Scientist: A histidine sits on an accessible strand of our target, the bacterial arsenate-mycothiol transferase ArsC2, and a 94-residue minibinder is modelled against it.

The target sequence is: MSENKKRVLILCTGNSCRSQMAEVIWNDLGEGRWEAFSAGSDPSGYVHPMAIELLKEFELPTEGLTSKSITEFDGQEFDLVVTVCDNAKTACPVFPGASRVLHWPFEDPNDAEGSDEDKMKVFRSVADLIRGRIGAYLAKLKDDDCV

The starting binder is: QNFKYLKKVLERFLELIKSGGNKSSSFVRGFKDEDFLKIIQFFAERNFNVEGEYDKEKRKFEIIVFDGDREYEITGRYEEEDPDLYKIEIERIR

How do they meet?

Colleague: The binder's second strand pairs with target Ser99, Val101 and that histidine, His103, through backbone hydrogen bonds. Its second helix lies across the same target strand and the preceding loop. All structures and outcomes here are computed predictions, with no experiment to confirm them.

Scientist: Each candidate is compared with its parent, the best design so far. What does Glu53→Phe do, where the binder's strand rests against target Arg100?

Colleague: The modelled interface improves, and this becomes the parent. Phe53 still meets Arg100, perhaps giving the arginine a broader surface to lie on. Binder Asn49 also gains a hydrogen bond to target Arg133.

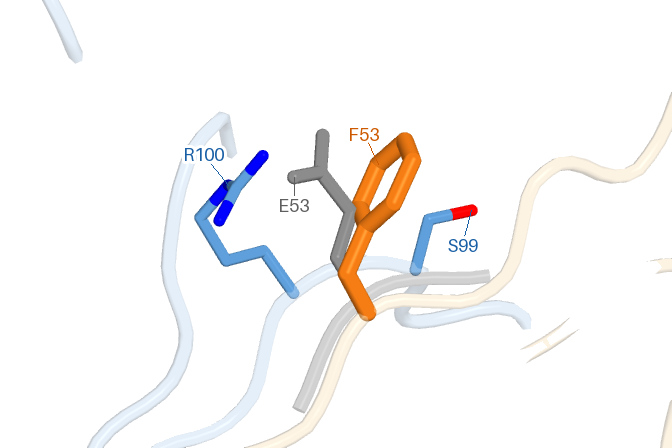
Glu53→Phe near Ser99 and Arg100, with the old side chain gray, the new one orange and target residues blue. Throughout, dashed lines are the polar contacts of just the one model drawn; the description keeps to bonds found in a majority of the models.

Scientist: That loop asparagine also touches target Pro105. What about Asn49→Asp?

Colleague: Predicted affinity is about the same, so the parent stays. Asp49 forms a salt bridge with Arg133, but the Pro105 contact is gone, which may offset any gain.

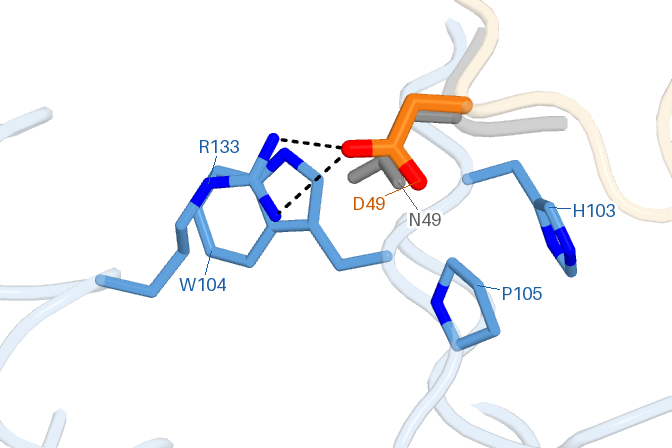
Asn49→Asp near target Pro105 and Arg133.

Scientist: And Asn49→Ser/Gly52→Leu? Besides the Arg133 partner, that changes a glycine whose backbone pairs with target Val101.

Colleague: The pair is predicted to be very damaging, and the binder has no reliable placement. Leucine may crowd the paired strands, though this candidate cannot separate the two mutations.

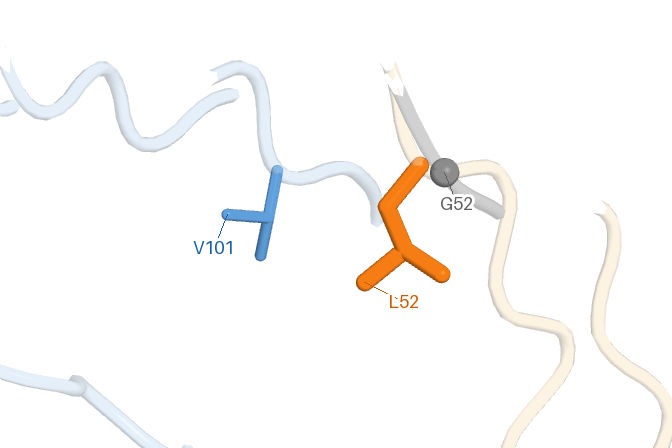
Gly52→Leu beside target Val101.

Scientist: What happens with Glu81→Lys, at a binder loop position with no consistent target contact?

Colleague: It is predicted to be tolerated, and is not kept. Lysine finds no lasting partner either, which probably explains why reversing the charge matters so little.

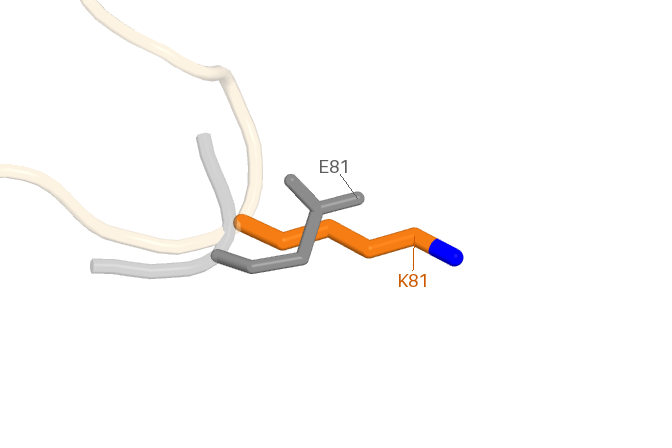
Glu81→Lys, with no target residue near enough to draw.

Scientist: Take Glu45→Leu/Phe48→Leu. The helix glutamate grazes the target loop around Ala91 and Cys92, and the phenylalanine brushes target His103.

Colleague: The modelled interface deteriorates. Leu45 settles against Ala91 and Leu48 still brushes His103, but binder Ala44 loses contact with Cys92. The helix may sit less snugly, although neither mutation can be blamed alone.

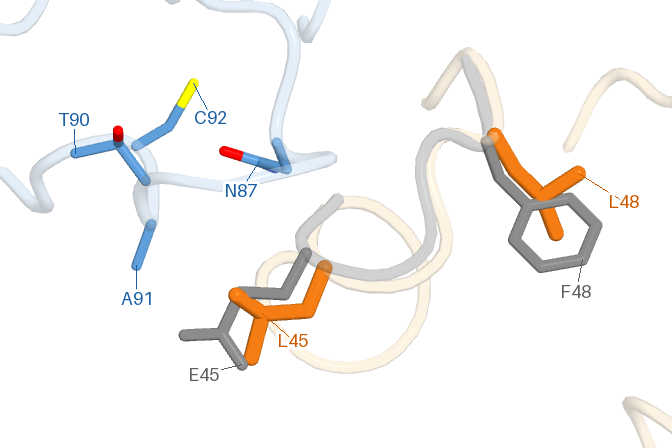
Glu45→Leu/Phe48→Leu near target Asn87, Thr90, Ala91 and Cys92.

Scientist: Binder Phe36 reaches from the helix to target Ser99. How does Phe36→Val fare?

Colleague: Predicted affinity decreases sharply, and no dependable binding arrangement emerges. Valine is probably too short to fill the space that the ring occupies.

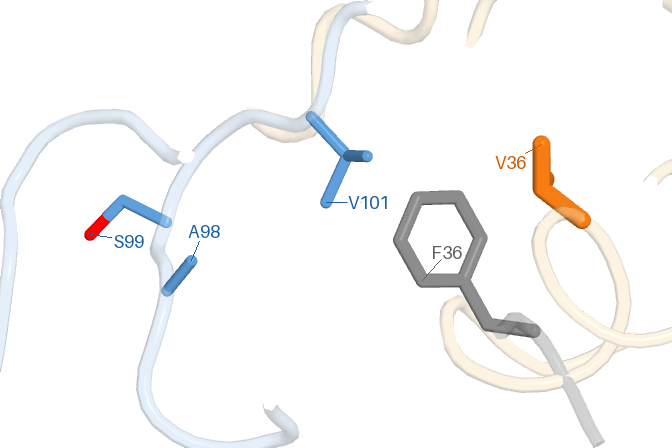
Phe36→Val near target Ala98, Ser99 and Val101.

Scientist: What about Gly52→Met alone, at the backbone pairing with target Val101?

Colleague: The modelled interface deteriorates severely, leaving the binder's position uncertain. Glycine has only a hydrogen for a side chain, so a long replacement plausibly obstructs the close approach of the strands.

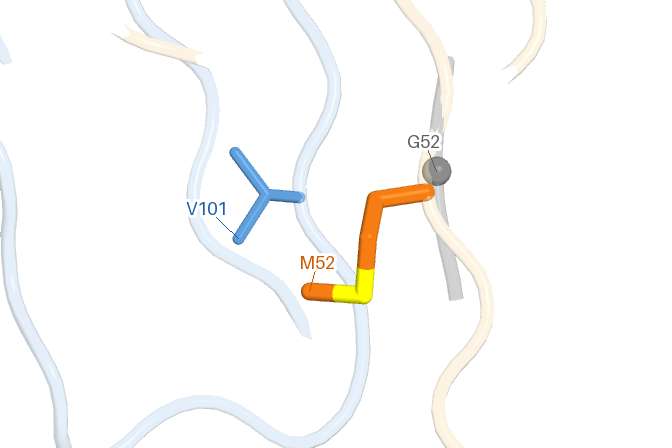
Gly52→Met beside target Val101.

Scientist: Consider Ile40→Val/Val50→Ile. The helix isoleucine only skims target Val101, while the strand valine pairs its backbone with target His103.

Colleague: Predicted affinity increases, and both mutations enter the parent. Val40 now nestles against Val101, as does binder Phe36, and Ile50 adds packing against His103 to its backbone bond. Trimming one side chain and extending the other may even out the fit, but their separate shares are unknown.

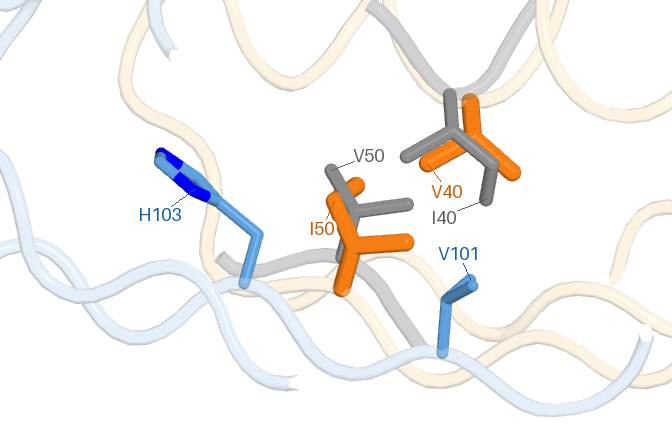
Ile40→Val/Val50→Ile with target Val101 and His103.

Scientist: In this parent, binder Glu45 lightly touches target Asn87. What does Glu45→Asn give?

Colleague: It is predicted to be advantageous and is carried forward. Asn45 lies against target Ala91 and hydrogen-bonds to the backbone of Cys92, which binder Ala44 touches again. The short amide can donate a hydrogen bond where a carboxylate cannot, and that likely suits this loop.

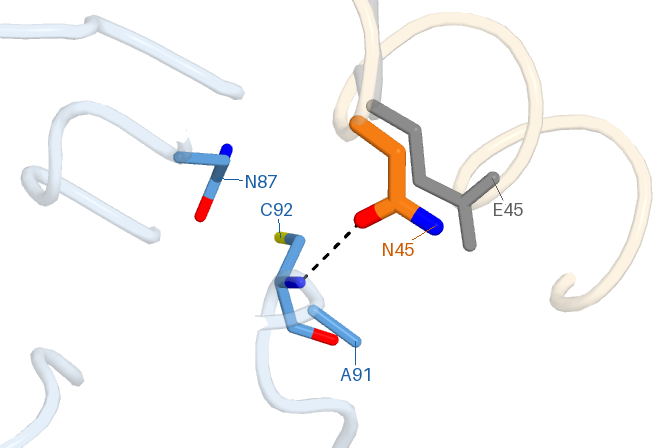
Glu45→Asn near target Asn87, Ala91 and Cys92.

Scientist: And Phe36→Trp/Ala44→Leu? The phenylalanine covers target Ser99 and Val101. The alanine sits against target Cys92 and His103, with its backbone bonded to Asn87 and His103.

Colleague: There is a large decrease in predicted affinity. Trp36 keeps Ser99, and Leu44 keeps Asn87 and His103 as partners. However, binder positions 36 and 40 lose Val101, and Asn45 loses its hold on the target loop. The combined bulk may lift the helix.

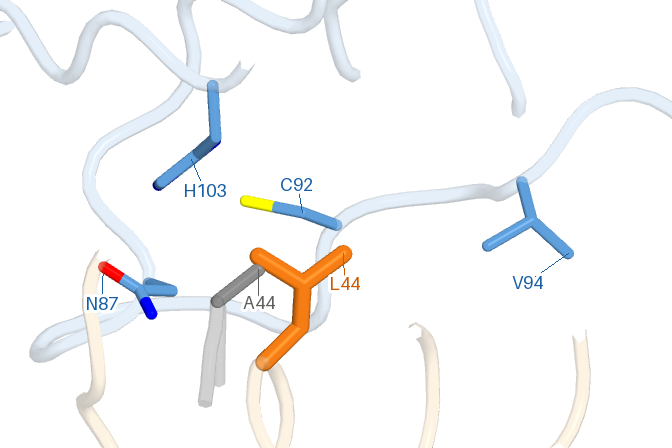
Ala44→Leu among target Asn87, Cys92, Val94 and His103.

Scientist: Binder Ile50 meets target His103 through both backbone and side chain. What follows from Ile50→Ser?

Colleague: The mutation is predicted to be damaging. Serine keeps the backbone bond but loses the packing, suggesting that nonpolar contact with the histidine adds something beyond strand pairing.

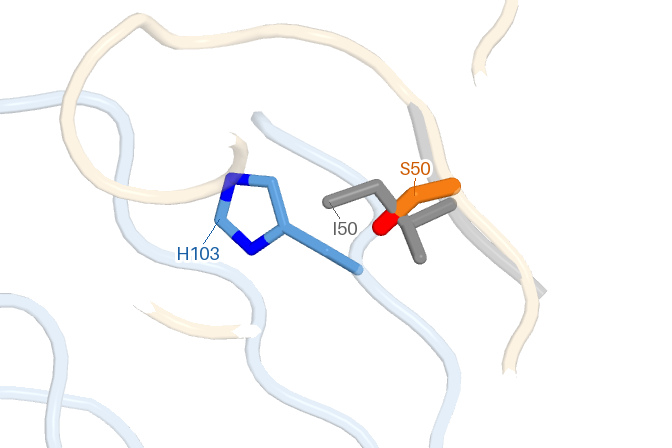
Ile50→Ser beside target His103.

Scientist: How about Gly52→Arg, where the binder's backbone still pairs with target Val101?

Colleague: Predicted affinity decreases greatly. Arg52 keeps the pairing and adds hydrogen bonds to the target backbone at Pro93, Phe95 and Ala98. Yet the binder shifts, and its Phe36 and Val40 come off the target. Making room for arginine seems to cost more than the new bonds repay.

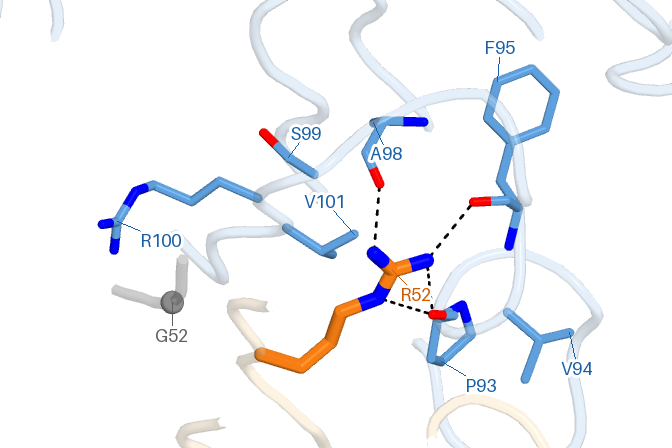
Gly52→Arg among target Pro93, Phe95, Ala98 and Val101.

Scientist: Asn45→Lys replaces the amide that engages target Ala91 and Cys92. What is the result?

Colleague: The modelled interface deteriorates. Lysine loses both contacts and merely grazes target Asn87, while binder Ala44 parts from Cys92. Like glutamate, it may be too long and too strongly hydrated to settle there.

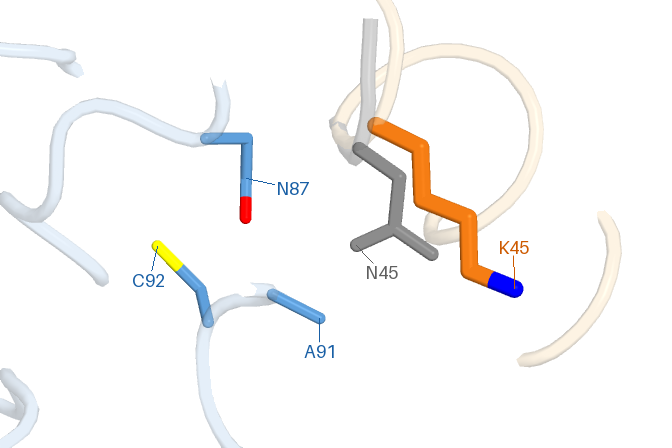
Asn45→Lys near target Asn87, Ala91 and Cys92.

Scientist: What of Glu15→Lys/Gly52→Ala? The glutamate, on the first helix, has no regular target partner, and the glycine pairs with target Val101.

Colleague: Together they are predicted to be tolerated, and the parent stands. Lys15 also finds no partner. Ala52 preserves the pairing, though binder Phe36 loses Val101. A methyl group apparently fits where longer side chains do not.

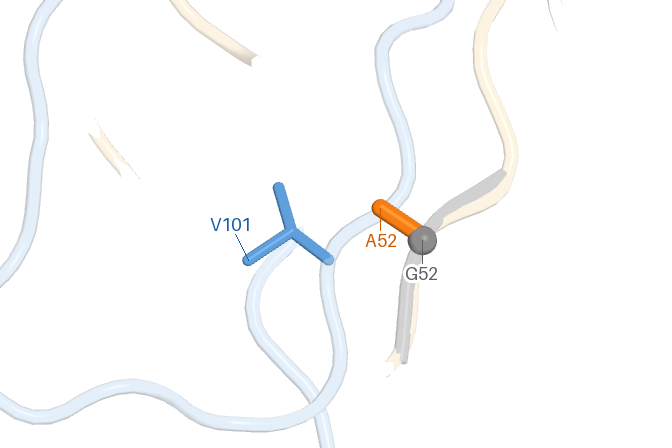
Gly52→Ala beside target Val101.

Scientist: Now Ala44→Tyr/Phe48→Tyr. The alanine lies against target Cys92 and His103, and the phenylalanine skims target His103 and Pro105.

Colleague: This candidate is predicted to be highly damaging. Tyr44 hydrogen-bonds to target Thr83 and touches Cys92, Val94 and His103, while Tyr48 stays peripheral. But binder Asn45 loses its loop contacts and Phe36 loses Val101. The resemblance to the Leu44 candidate suggests crowding at position 44, though neither isolates it.

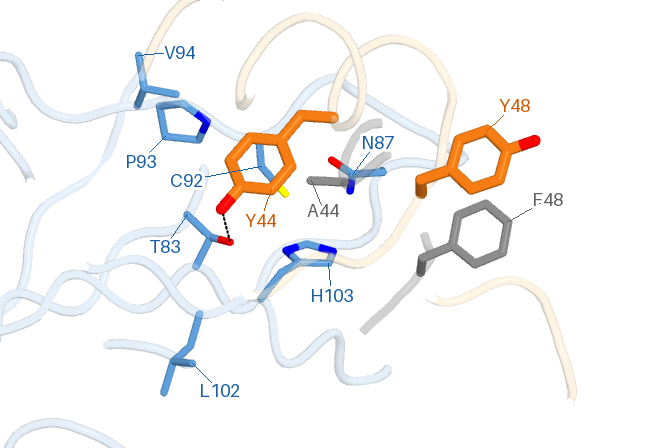
Ala44→Tyr/Phe48→Tyr near target Thr83, Asn87, Cys92, Val94 and His103.

Scientist: And Phe48→Tyr/Asn49→Asp, changing that same lightly touching ring and the asparagine bonded to target Arg133?

Colleague: The modelled interface holds about level, so neither is adopted. Tyr48 skims the same residues, and Asp49 again makes a salt bridge with Arg133 without evident benefit. This points further to Tyr44 as the likely problem in the previous candidate.

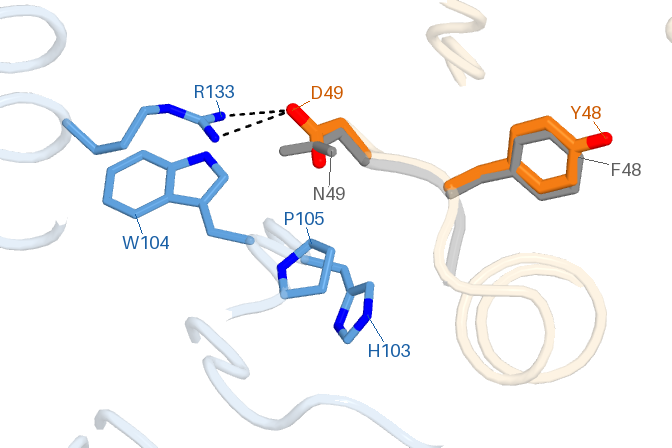
Phe48→Tyr/Asn49→Asp near target His103, Pro105 and Arg133.

Scientist: Binder Asn47, in the loop, hydrogen-bonds to the backbone of target Asn87. What does Asn47→Ser do?

Colleague: Predicted affinity hardly moves, and the parent is retained. Serine bonds to target Asp86 instead, while binder Ala44 loses its hydrogen bond to His103. One polar contact may stand in for another here.

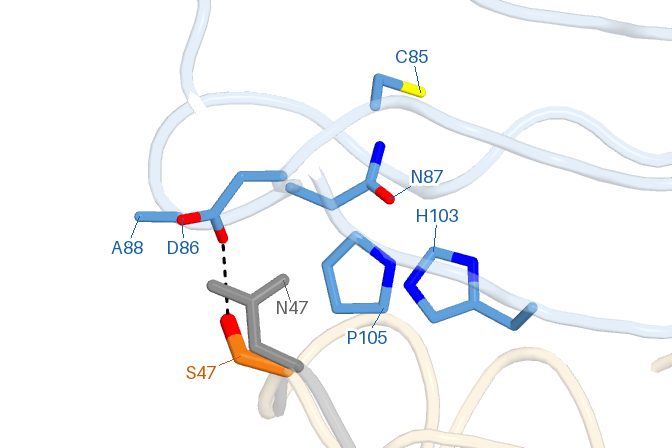
Asn47→Ser near target Asp86, Asn87 and His103.

Scientist: On the binder's strand, Glu51 rests on target Leu102 and forms a salt bridge with Lys140. How does Glu51→Trp fare?

Colleague: It is predicted to be tolerated, without displacing the parent. Tryptophan keeps the Leu102 contact and loses the salt bridge. Either that bridge contributes little or the ring compensates; the contacts do not say which.

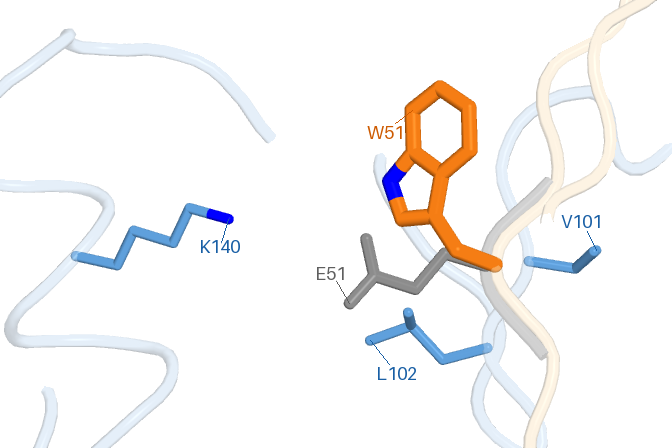
Glu51→Trp near target Leu102 and Lys140.

Scientist: Which design is best overall?

Colleague: The one carrying Ile40→Val/Glu45→Asn/Val50→Ile/Glu53→Phe. Its modelled interface improves greatly over the start and is predicted with confidence.

Its sequence is: QNFKYLKKVLERFLELIKSGGNKSSSFVRGFKDEDFLKIVQFFANRNFNIEGFYDKEKRKFEIIVFDGDREYEITGRYEEEDPDLYKIEIERIR

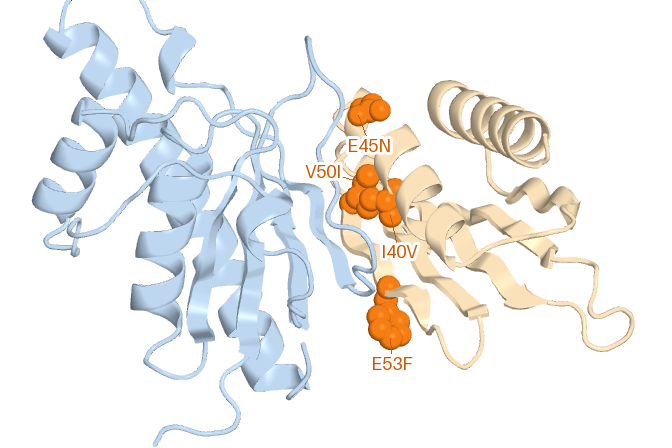
The final complex, with the target pale blue, the binder pale orange and side chains that differ from the start as orange spheres.

Scientist: So what does this target want from a binder?

Colleague: The predictions favor a strand whose positions 50, 52 and 54 pair with the backbones of target His103, Val101 and Ser99. Along it, they favor a nonpolar side chain such as isoleucine at 50, glycine or alanine at 52, and phenylalanine over glutamate at 53. On the binder's helix, they favor Phe36 and Val40 over target Val101, a small residue at 44, and Asn45 reaching the backbone of target Cys92. The evidence for 40 and 44 comes only from paired mutations. Binder positions 47, 48, 49 and 51 appear more permissive.

The predictions argue against long side chains at 52, bulk at 44, valine at 36, serine at 50, and long charged residues at 45. Extra contacts are not expected to help if they dislodge the helix from the target.